Mutating an antibody against cell division protein ZapA

The target is cell division protein ZapA: MDGNENFVKVTIYGQEYTIKAPADATYIKNIAEYVDEKMREVQEELSTPQVPAKIAILAAMNISDDLFAQKRNHEKSNNEVERKVSSLIEVVEEAIQQ

The starting antibody Fv, numbered sequentially along each chain: VH: QVQLVQSGAEVKKPGSSVKVSCKASGGTSSRRPFSWVRQAPGQGLEWMGWIRPRYGKTNYAQKFQGRVIITADESSNTAYMELNSLKSEDTAVYYCAKLHILKFALDPDSSTKVLDIWGQGTMVTVSS VL: DIVLTQTPLSLPVSLGDQASISCRSSQSLLDSYGNTYFHWYLQKPGQSPKLLIYKVSNRASGVPDRFSGSGSGTDFTLKISRVEAEDLGVYFCSQFGSDDTITFGAGTKLELK

Computed backbone of the complex, before any changes:
Amino acid sequence: MDGNENFVKVTIYGQEYTIKAPADATYIKNIAEYVDEKMREVQEELSTPQVPAKIAILAAMNISDDLFAQKRNHEKSNNEVERKVSSLIEVVEEAIQQ
Amino acid sequence: QVQLVQSGAEVKKPGSSVKVSCKASGGTSSRRPFSWVRQAPGQGLEWMGWIRPRYGKTNYAQKFQGRVIITADESSNTAYMELNSLKSEDTAVYYCAKLHILKFALDPDSSTKVLDIWGQGTMVTVSS
Amino acid sequence: DIVLTQTPLSLPVSLGDQASISCRSSQSLLDSYGNTYFHWYLQKPGQSPKLLIYKVSNRASGVPDRFSGSGSGTDFTLKISRVEAEDLGVYFCSQFGSDDTITFGAGTKLELK
Repeated sequence: MDGNENFVKVTIYGQEYTIKAPADATYIKNIAEYVDEKMREVQEELSTPQVPAKIAILAAMNISDDLFAQKRNHEKSNNEVERKVSSLIEVVEEAIQQ
Repeated sequence: QVQLVQSGAEVKKPGSSVKVSCKASGGTSSRRPFSWVRQAPGQGLEWMGWIRPRYGKTNYAQKFQGRVIITADESSNTAYMELNSLKSEDTAVYYCAKLHILKFALDPDSSTKVLDIWGQGTMVTVSS
Repeated sequence: DIVLTQTPLSLPVSLGDQASISCRSSQSLLDSYGNTYFHWYLQKPGQSPKLLIYKVSNRASGVPDRFSGSGSGTDFTLKISRVEAEDLGVYFCSQFGSDDTITFGAGTKLELK
């Protein structure tokens, strides 16, 4: 499907899908490649053959776990910034009262 | 059957750097992380860090942060560990190992996080 | 930081003896999903370490049933019911933390009297 901006052809875990997402075809392909990679990571760690649906569920759980971990890291970074800002405010307030 | 083959022994001077390679072959393992572990003569095991080959995500032990650089080439299924500013206490056998990580599992598989395959080791001698 | 303390550091045995190695963690290794990523490795003389027991009590492929692991929380034990010559070497306990870091115990050398 060459040159059609309204439909993006992707391959996920050996199956082709046509995704209707006209925004940015490169972005949709990058998402599809990321999902495919996460499914193949899980597949390589499994000791027995599994149906694609199980692999997809485990991949989705890993993606969700990465998202929640990123949220926790972002929160930790914001708290550190807030602490540093509060310390700076104290120093400035002391200097002004001089 | 996955095997890890490491580069040969090296002799280095203090202040220099060393780069050890680890190639995985046999079976399907290109996406599994590589870990590096060292063992000084007569001593125990010390984890240095790991890398996921795709996208290059790393996690380093705090002791080595800033001195170790772990890289990977997914296409050749090879990982590299570079240790900078070598000292005599860096004299050790350096092992690569593969990580088996299954964070979430359904029947019949069970979750795990373990180093299941080890290379033969690479002796690095730092002589002053 | 999690510290794993192995005892004993040296275990002299005769062939056929029962052997027991202890590993204690500075904090509980039970995660919020009920998993414990605690493992035992054996390093035979002149060889690289090999996985022996994973997740406390599971024998790795090819490991004889004379090896058994047990424990929970902070206290873990490796037992060998009848020591054979091929069992000699250094045993390391290990854990895989929730922060995706790995630590090892100092090792227990199983050696002939």

Every structure and binding outcome here is predicted by computation, not measured.

Q: What happens when heavy-chain histidine 100, in CDR-H3, is changed to proline?

A: The mutant is a far poorer predicted binder. His100 lies against the target's Glu45 and hydrogen-bonds to its backbone, whereas the mutant cannot be placed reliably. Proline donates no hydrogen bond and may also distort the loop.

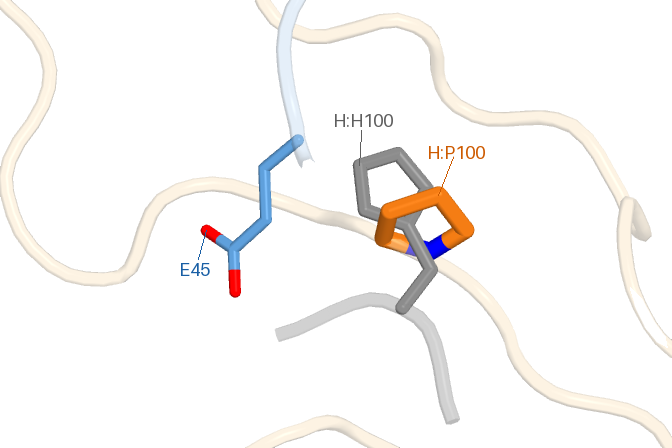
Heavy-chain histidine 100 to proline beside the target's Glu45, with the old side chain gray, the new one orange and target residues blue. Only one of the repeated predictions is pictured each time, with dashes for its possible hydrogen bonds; a bond that most other predictions lack is treated as absent in the text.

Q: What about heavy-chain histidine 100 to asparagine?

A: This is predicted to diminish binding. Asn100 only grazes the target's Glu45, the antibody shifts, and heavy-chain Asp109 loses its hydrogen bond to the target's Ser47. New salt bridges to the target's Asp66 do not compensate. Histidine's ring seems to provide a fit that neither replacement matches.

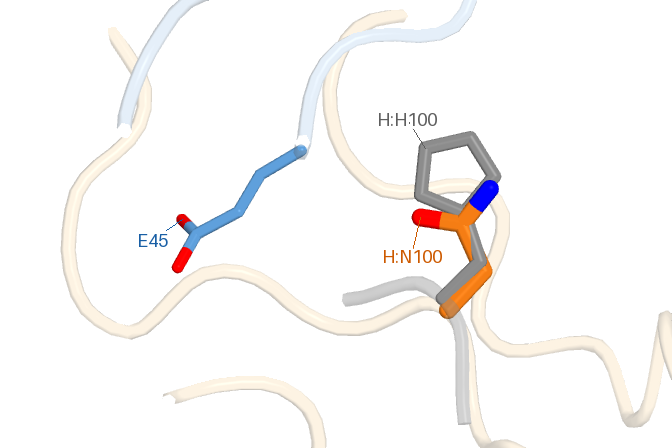
Heavy-chain histidine 100 to asparagine near the target's Glu45, with the old binder overlaid on the new pose.

Q: How does heavy-chain tyrosine 55 to isoleucine, in CDR-H2, fare?

A: It gives a poorer predicted binder. Tyr55 merely brushes the target's Tyr34 and Glu37, yet the mutant has no dependable pose. Such light contacts do not explain the loss.

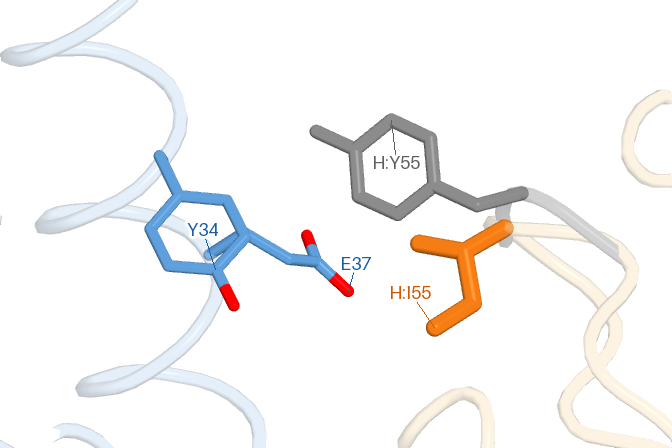
Heavy-chain tyrosine 55 to isoleucine, overlaid on the earlier pose near the target's Tyr34 and Glu37.

Q: What does heavy-chain serine 30 to lysine do in CDR-H1?

A: Predicted binding is about the same, so serine stays. Both residues only skim the target's Glu44, and the added positive charge forms no salt bridge.

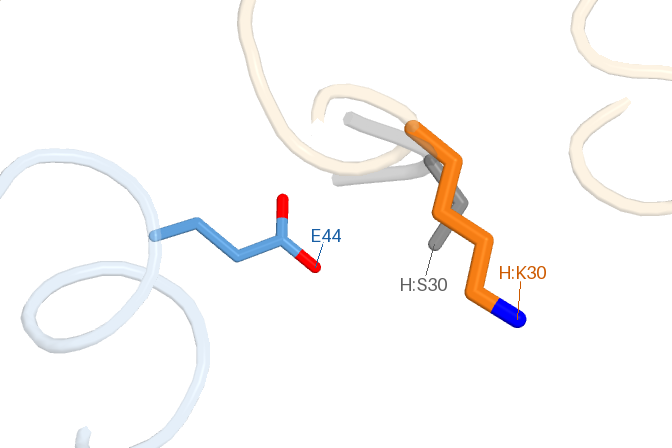
Heavy-chain serine 30 to lysine near the target's Glu44.

Q: And heavy-chain arginine 32 to leucine, in the same loop?

A: The mutation is predicted to diminish binding sharply. Arg32 rests against the target's Glu45 and forms a salt bridge with it. Uncharged leucine cannot pair with that acid, which may be why no convincing pose emerges.

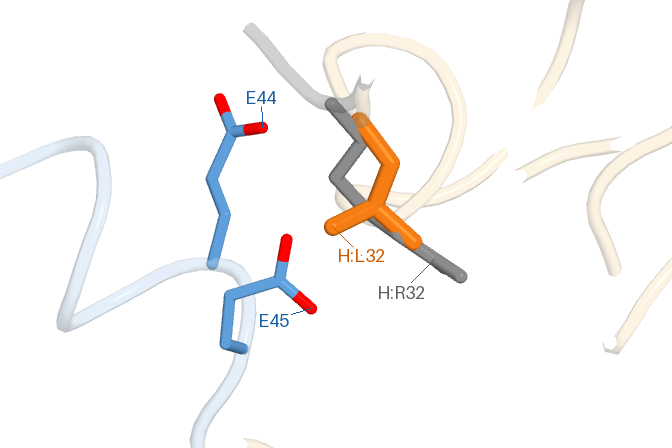
Heavy-chain arginine 32 to leucine, overlaid on the earlier pose beside the target's Glu44 and Glu45.

Q: What comes of heavy-chain lysine 103 to arginine, in CDR-H3?

A: It is predicted to boost binding, and the mutant replaces the starting antibody as the best design so far. Arg103 keeps lysine's salt bridges to the target's Asp65 and Asp66, and also presses against and hydrogen-bonds to its Asn62. The broad guanidinium group can probably serve more partners at once than lysine's amine.

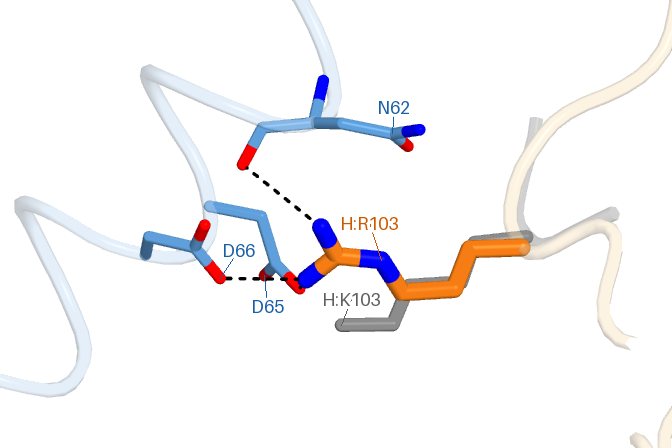
Heavy-chain lysine 103 to arginine with the target's Asn62, Asp65 and Asp66.

Q: With Arg103 carried forward, what does heavy-chain arginine 54 to glutamate do in CDR-H2?

A: The result is a poorer predicted binder. In the best design so far, Arg54 lies against the target's like-charged Arg40. Glu54 finds no lasting partner, and the antibody shifts, gaining some polar contacts while heavy-chain Arg31 loses its packing against the target's Glu44. The surrounding surface is acidic and may repel glutamate, including the target's Glu37, which pairs with Arg54 in the starting design.

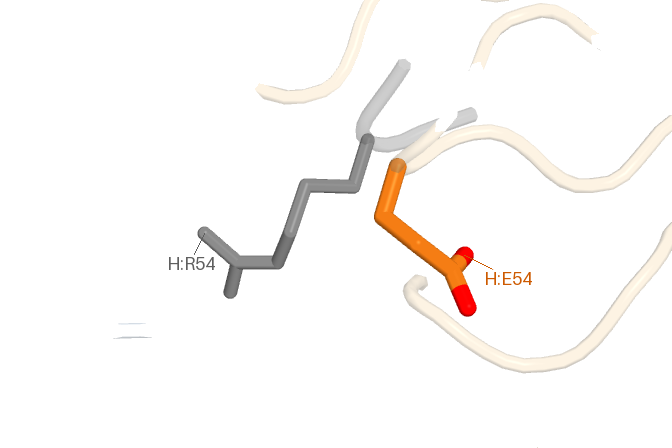
Heavy-chain arginine 54 to glutamate, with the old binder overlaid on the new pose and no target residue close enough to draw.

Q: How does heavy-chain leucine 106 to tyrosine, in CDR-H3, turn out?

A: This mutant is a better predicted binder and becomes the best design so far, carrying Arg103 and Tyr106. Leu106 was resting on the target's Lys54. Tyr106 covers both Lys54 and Leu58 and hydrogen-bonds to the Lys54 backbone, while light-chain Tyr33 comes to lie against the target's Asp65. A broad ring tipped with a hydroxyl appears to suit this greasy patch with a polar edge.

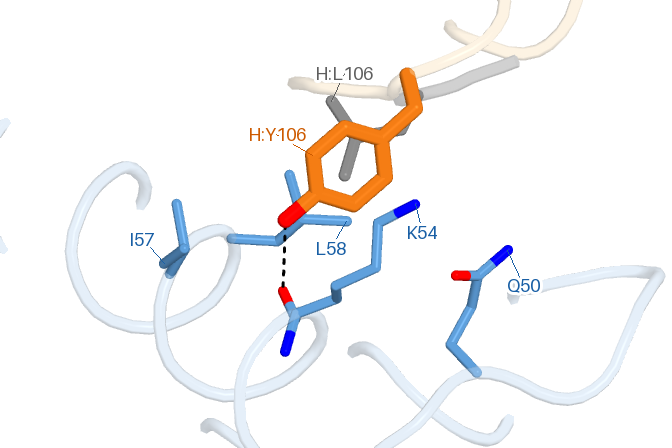
Heavy-chain leucine 106 to tyrosine among the target's Gln50, Lys54, Ile57 and Leu58.

Q: What if the next change is heavy-chain tyrosine 106 to isoleucine?

A: That is predicted to diminish binding. Ile106 still contacts the target's Lys54 and Leu58, but the hydrogen bond is gone, as is the salt bridge from heavy-chain Arg32 to the target's Glu45. Hydrophobic contact alone seems not to match tyrosine.

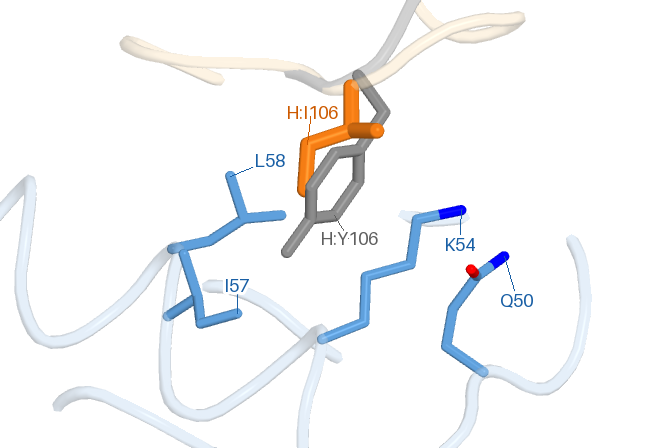
Heavy-chain tyrosine 106 to isoleucine among the target's Gln50, Lys54, Ile57 and Leu58.

Q: Next door, what is the effect of heavy-chain alanine 105 to glycine?

A: Glycine makes a poorer predicted binder. Either residue has only a glancing contact with the target's Leu58, so direct contacts say little. Glycine may loosen the loop, and heavy-chain Arg103 now sits near the target's like-charged Lys38.

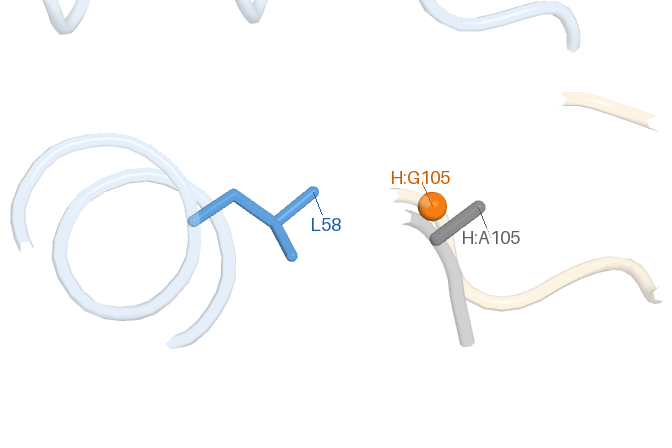
Heavy-chain alanine 105 to glycine near the target's Leu58.

Q: How does heavy-chain tyrosine 106 to valine compare?

A: The mutation is predicted to diminish binding. Val106 touches the target's Lys54 but loses both the hydrogen bond and the contact with Leu58. Leucine, isoleucine and valine all trail tyrosine, suggesting that its ring, its hydroxyl or both matter.

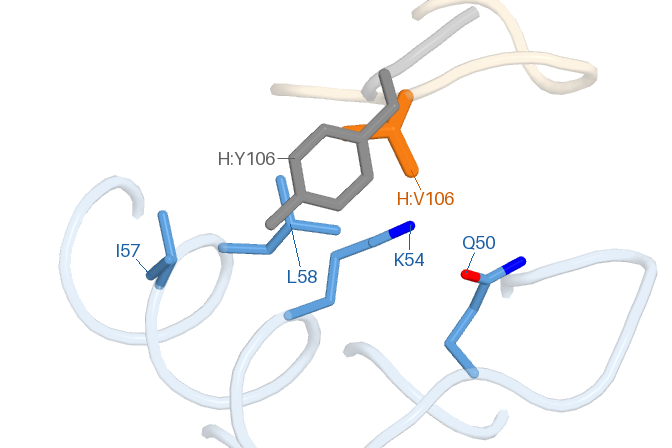
Heavy-chain tyrosine 106 to valine among the target's Gln50, Lys54, Ile57 and Leu58.

Q: What follows from heavy-chain arginine 103 to asparagine?

A: A far poorer predicted binder results. Arg103 engages the target's Asn62, Asp65 and Asp66, whereas the mutant has no trustworthy pose. Short, neutral asparagine falls well below arginine, and lysine also formed the salt bridges, so reach and positive charge both look important.

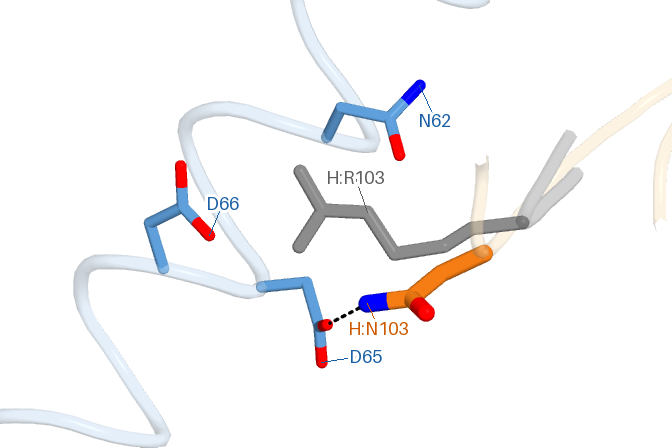
Heavy-chain arginine 103 to asparagine with the target's Asn62, Asp65 and Asp66.

Q: What does heavy-chain serine 29 to histidine do in CDR-H1?

A: It leaves predicted binding essentially unchanged and is not kept. Histidine, like serine, hardly reaches the target's Glu44. Light-chain Tyr33 loses its packing against the target's Asp65, at no evident cost.

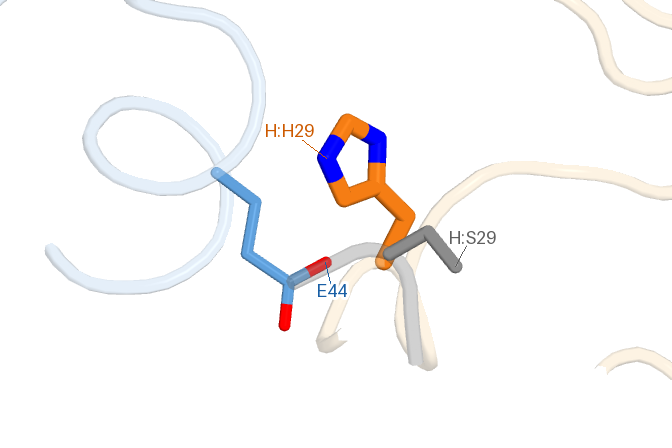
Heavy-chain serine 29 to histidine near the target's Glu44.

Q: What about heavy-chain leucine 102 to asparagine, in CDR-H3?

A: This is predicted to diminish binding greatly. Leu102 nestles against the target's Glu45 and Leu46, while Asn102 keeps only Glu45. A polar amide is probably a poor substitute in the leucine-to-leucine contact.

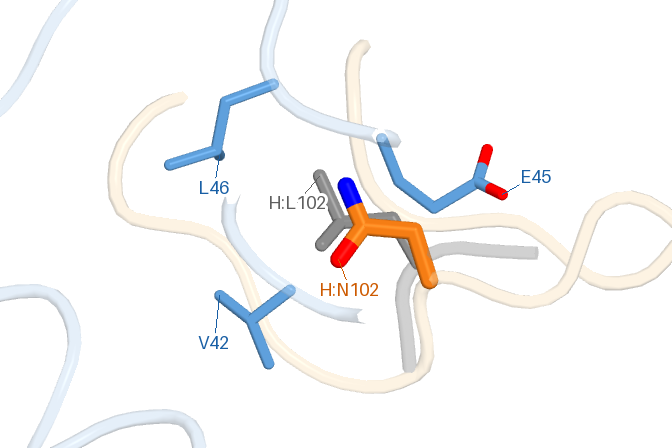
Heavy-chain leucine 102 to asparagine beside the target's Val42, Glu45 and Leu46.

Q: How does heavy-chain phenylalanine 104 to glutamine, in the same loop, fare?

A: The mutant is a much poorer predicted binder. Phe104 spreads across the target's Met61, Asn62 and Asp65, and with glutamine no reliable pose is found. A flexible, polar side chain likely cannot replace the flat hydrophobic ring on this helix.

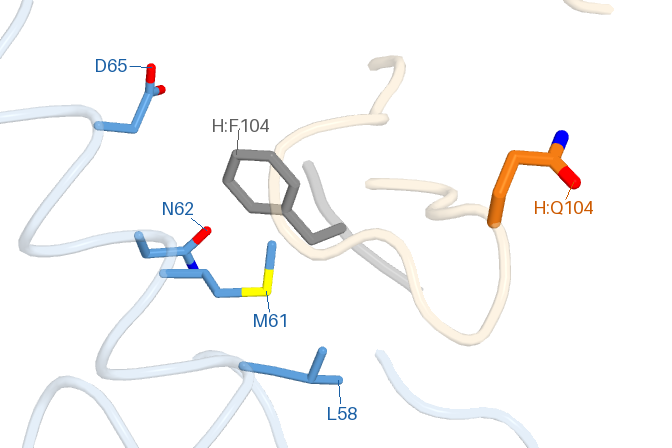
Heavy-chain phenylalanine 104 to glutamine, overlaid on the earlier pose by the target's Leu58, Met61, Asn62 and Asp65.

Q: Which design is best overall?

A: It is the one combining heavy-chain lysine 103 to arginine with leucine 106 to tyrosine. It is a far better predicted binder than the starting antibody, though its modelled interface is only moderately certain.

Its sequence is: VH: QVQLVQSGAEVKKPGSSVKVSCKASGGTSSRRPFSWVRQAPGQGLEWMGWIRPRYGKTNYAQKFQGRVIITADESSNTAYMELNSLKSEDTAVYYCAKLHILRFAYDPDSSTKVLDIWGQGTMVTVSS VL: DIVLTQTPLSLPVSLGDQASISCRSSQSLLDSYGNTYFHWYLQKPGQSPKLLIYKVSNRASGVPDRFSGSGSGTDFTLKISRVEAEDLGVYFCSQFGSDDTITFGAGTKLELK

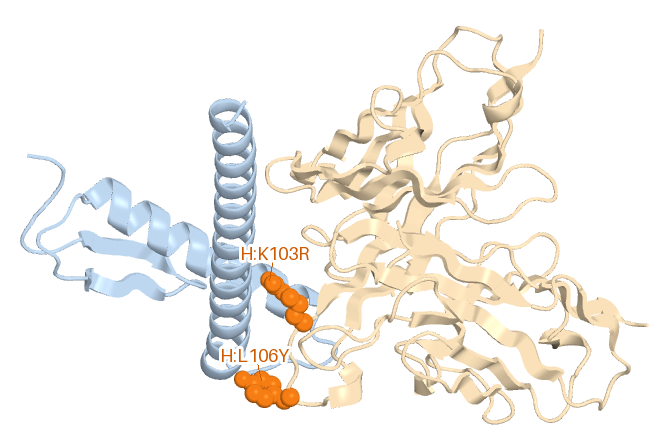
The whole final complex, with the target pale blue, the binder pale orange and side chains that differ from the start as orange spheres.

Q: What does ZapA want from a binder?

A: The predictions favor positive charge facing its acidic helical surfaces. Heavy-chain Arg32 pairs with the target's Glu45, and heavy-chain Arg103 reaches its Asn62, Asp65 and Asp66. Heavy-chain Arg31, Arg52 and Arg54 meet the target's Glu37, Glu41 and Glu44, although of these arginines only Arg54 was varied.

They also favor a close-fitting CDR-H3: heavy-chain His100 against the target's Glu45, hydrophobic Leu102 on its Leu46, aromatic Phe104 over its Met61, and Tyr106 covering its Lys54 and Leu58 while adding a hydrogen bond.

In the heavy chain, the predictions argue against removing or reversing the charges at 32, 54 and 103, polar amides at 102 and 104, and aliphatic residues at 106. Proline or asparagine at 100, glycine at 105 and isoleucine at 55 are also disfavored, while the mutations tried at 29 and 30 make little difference.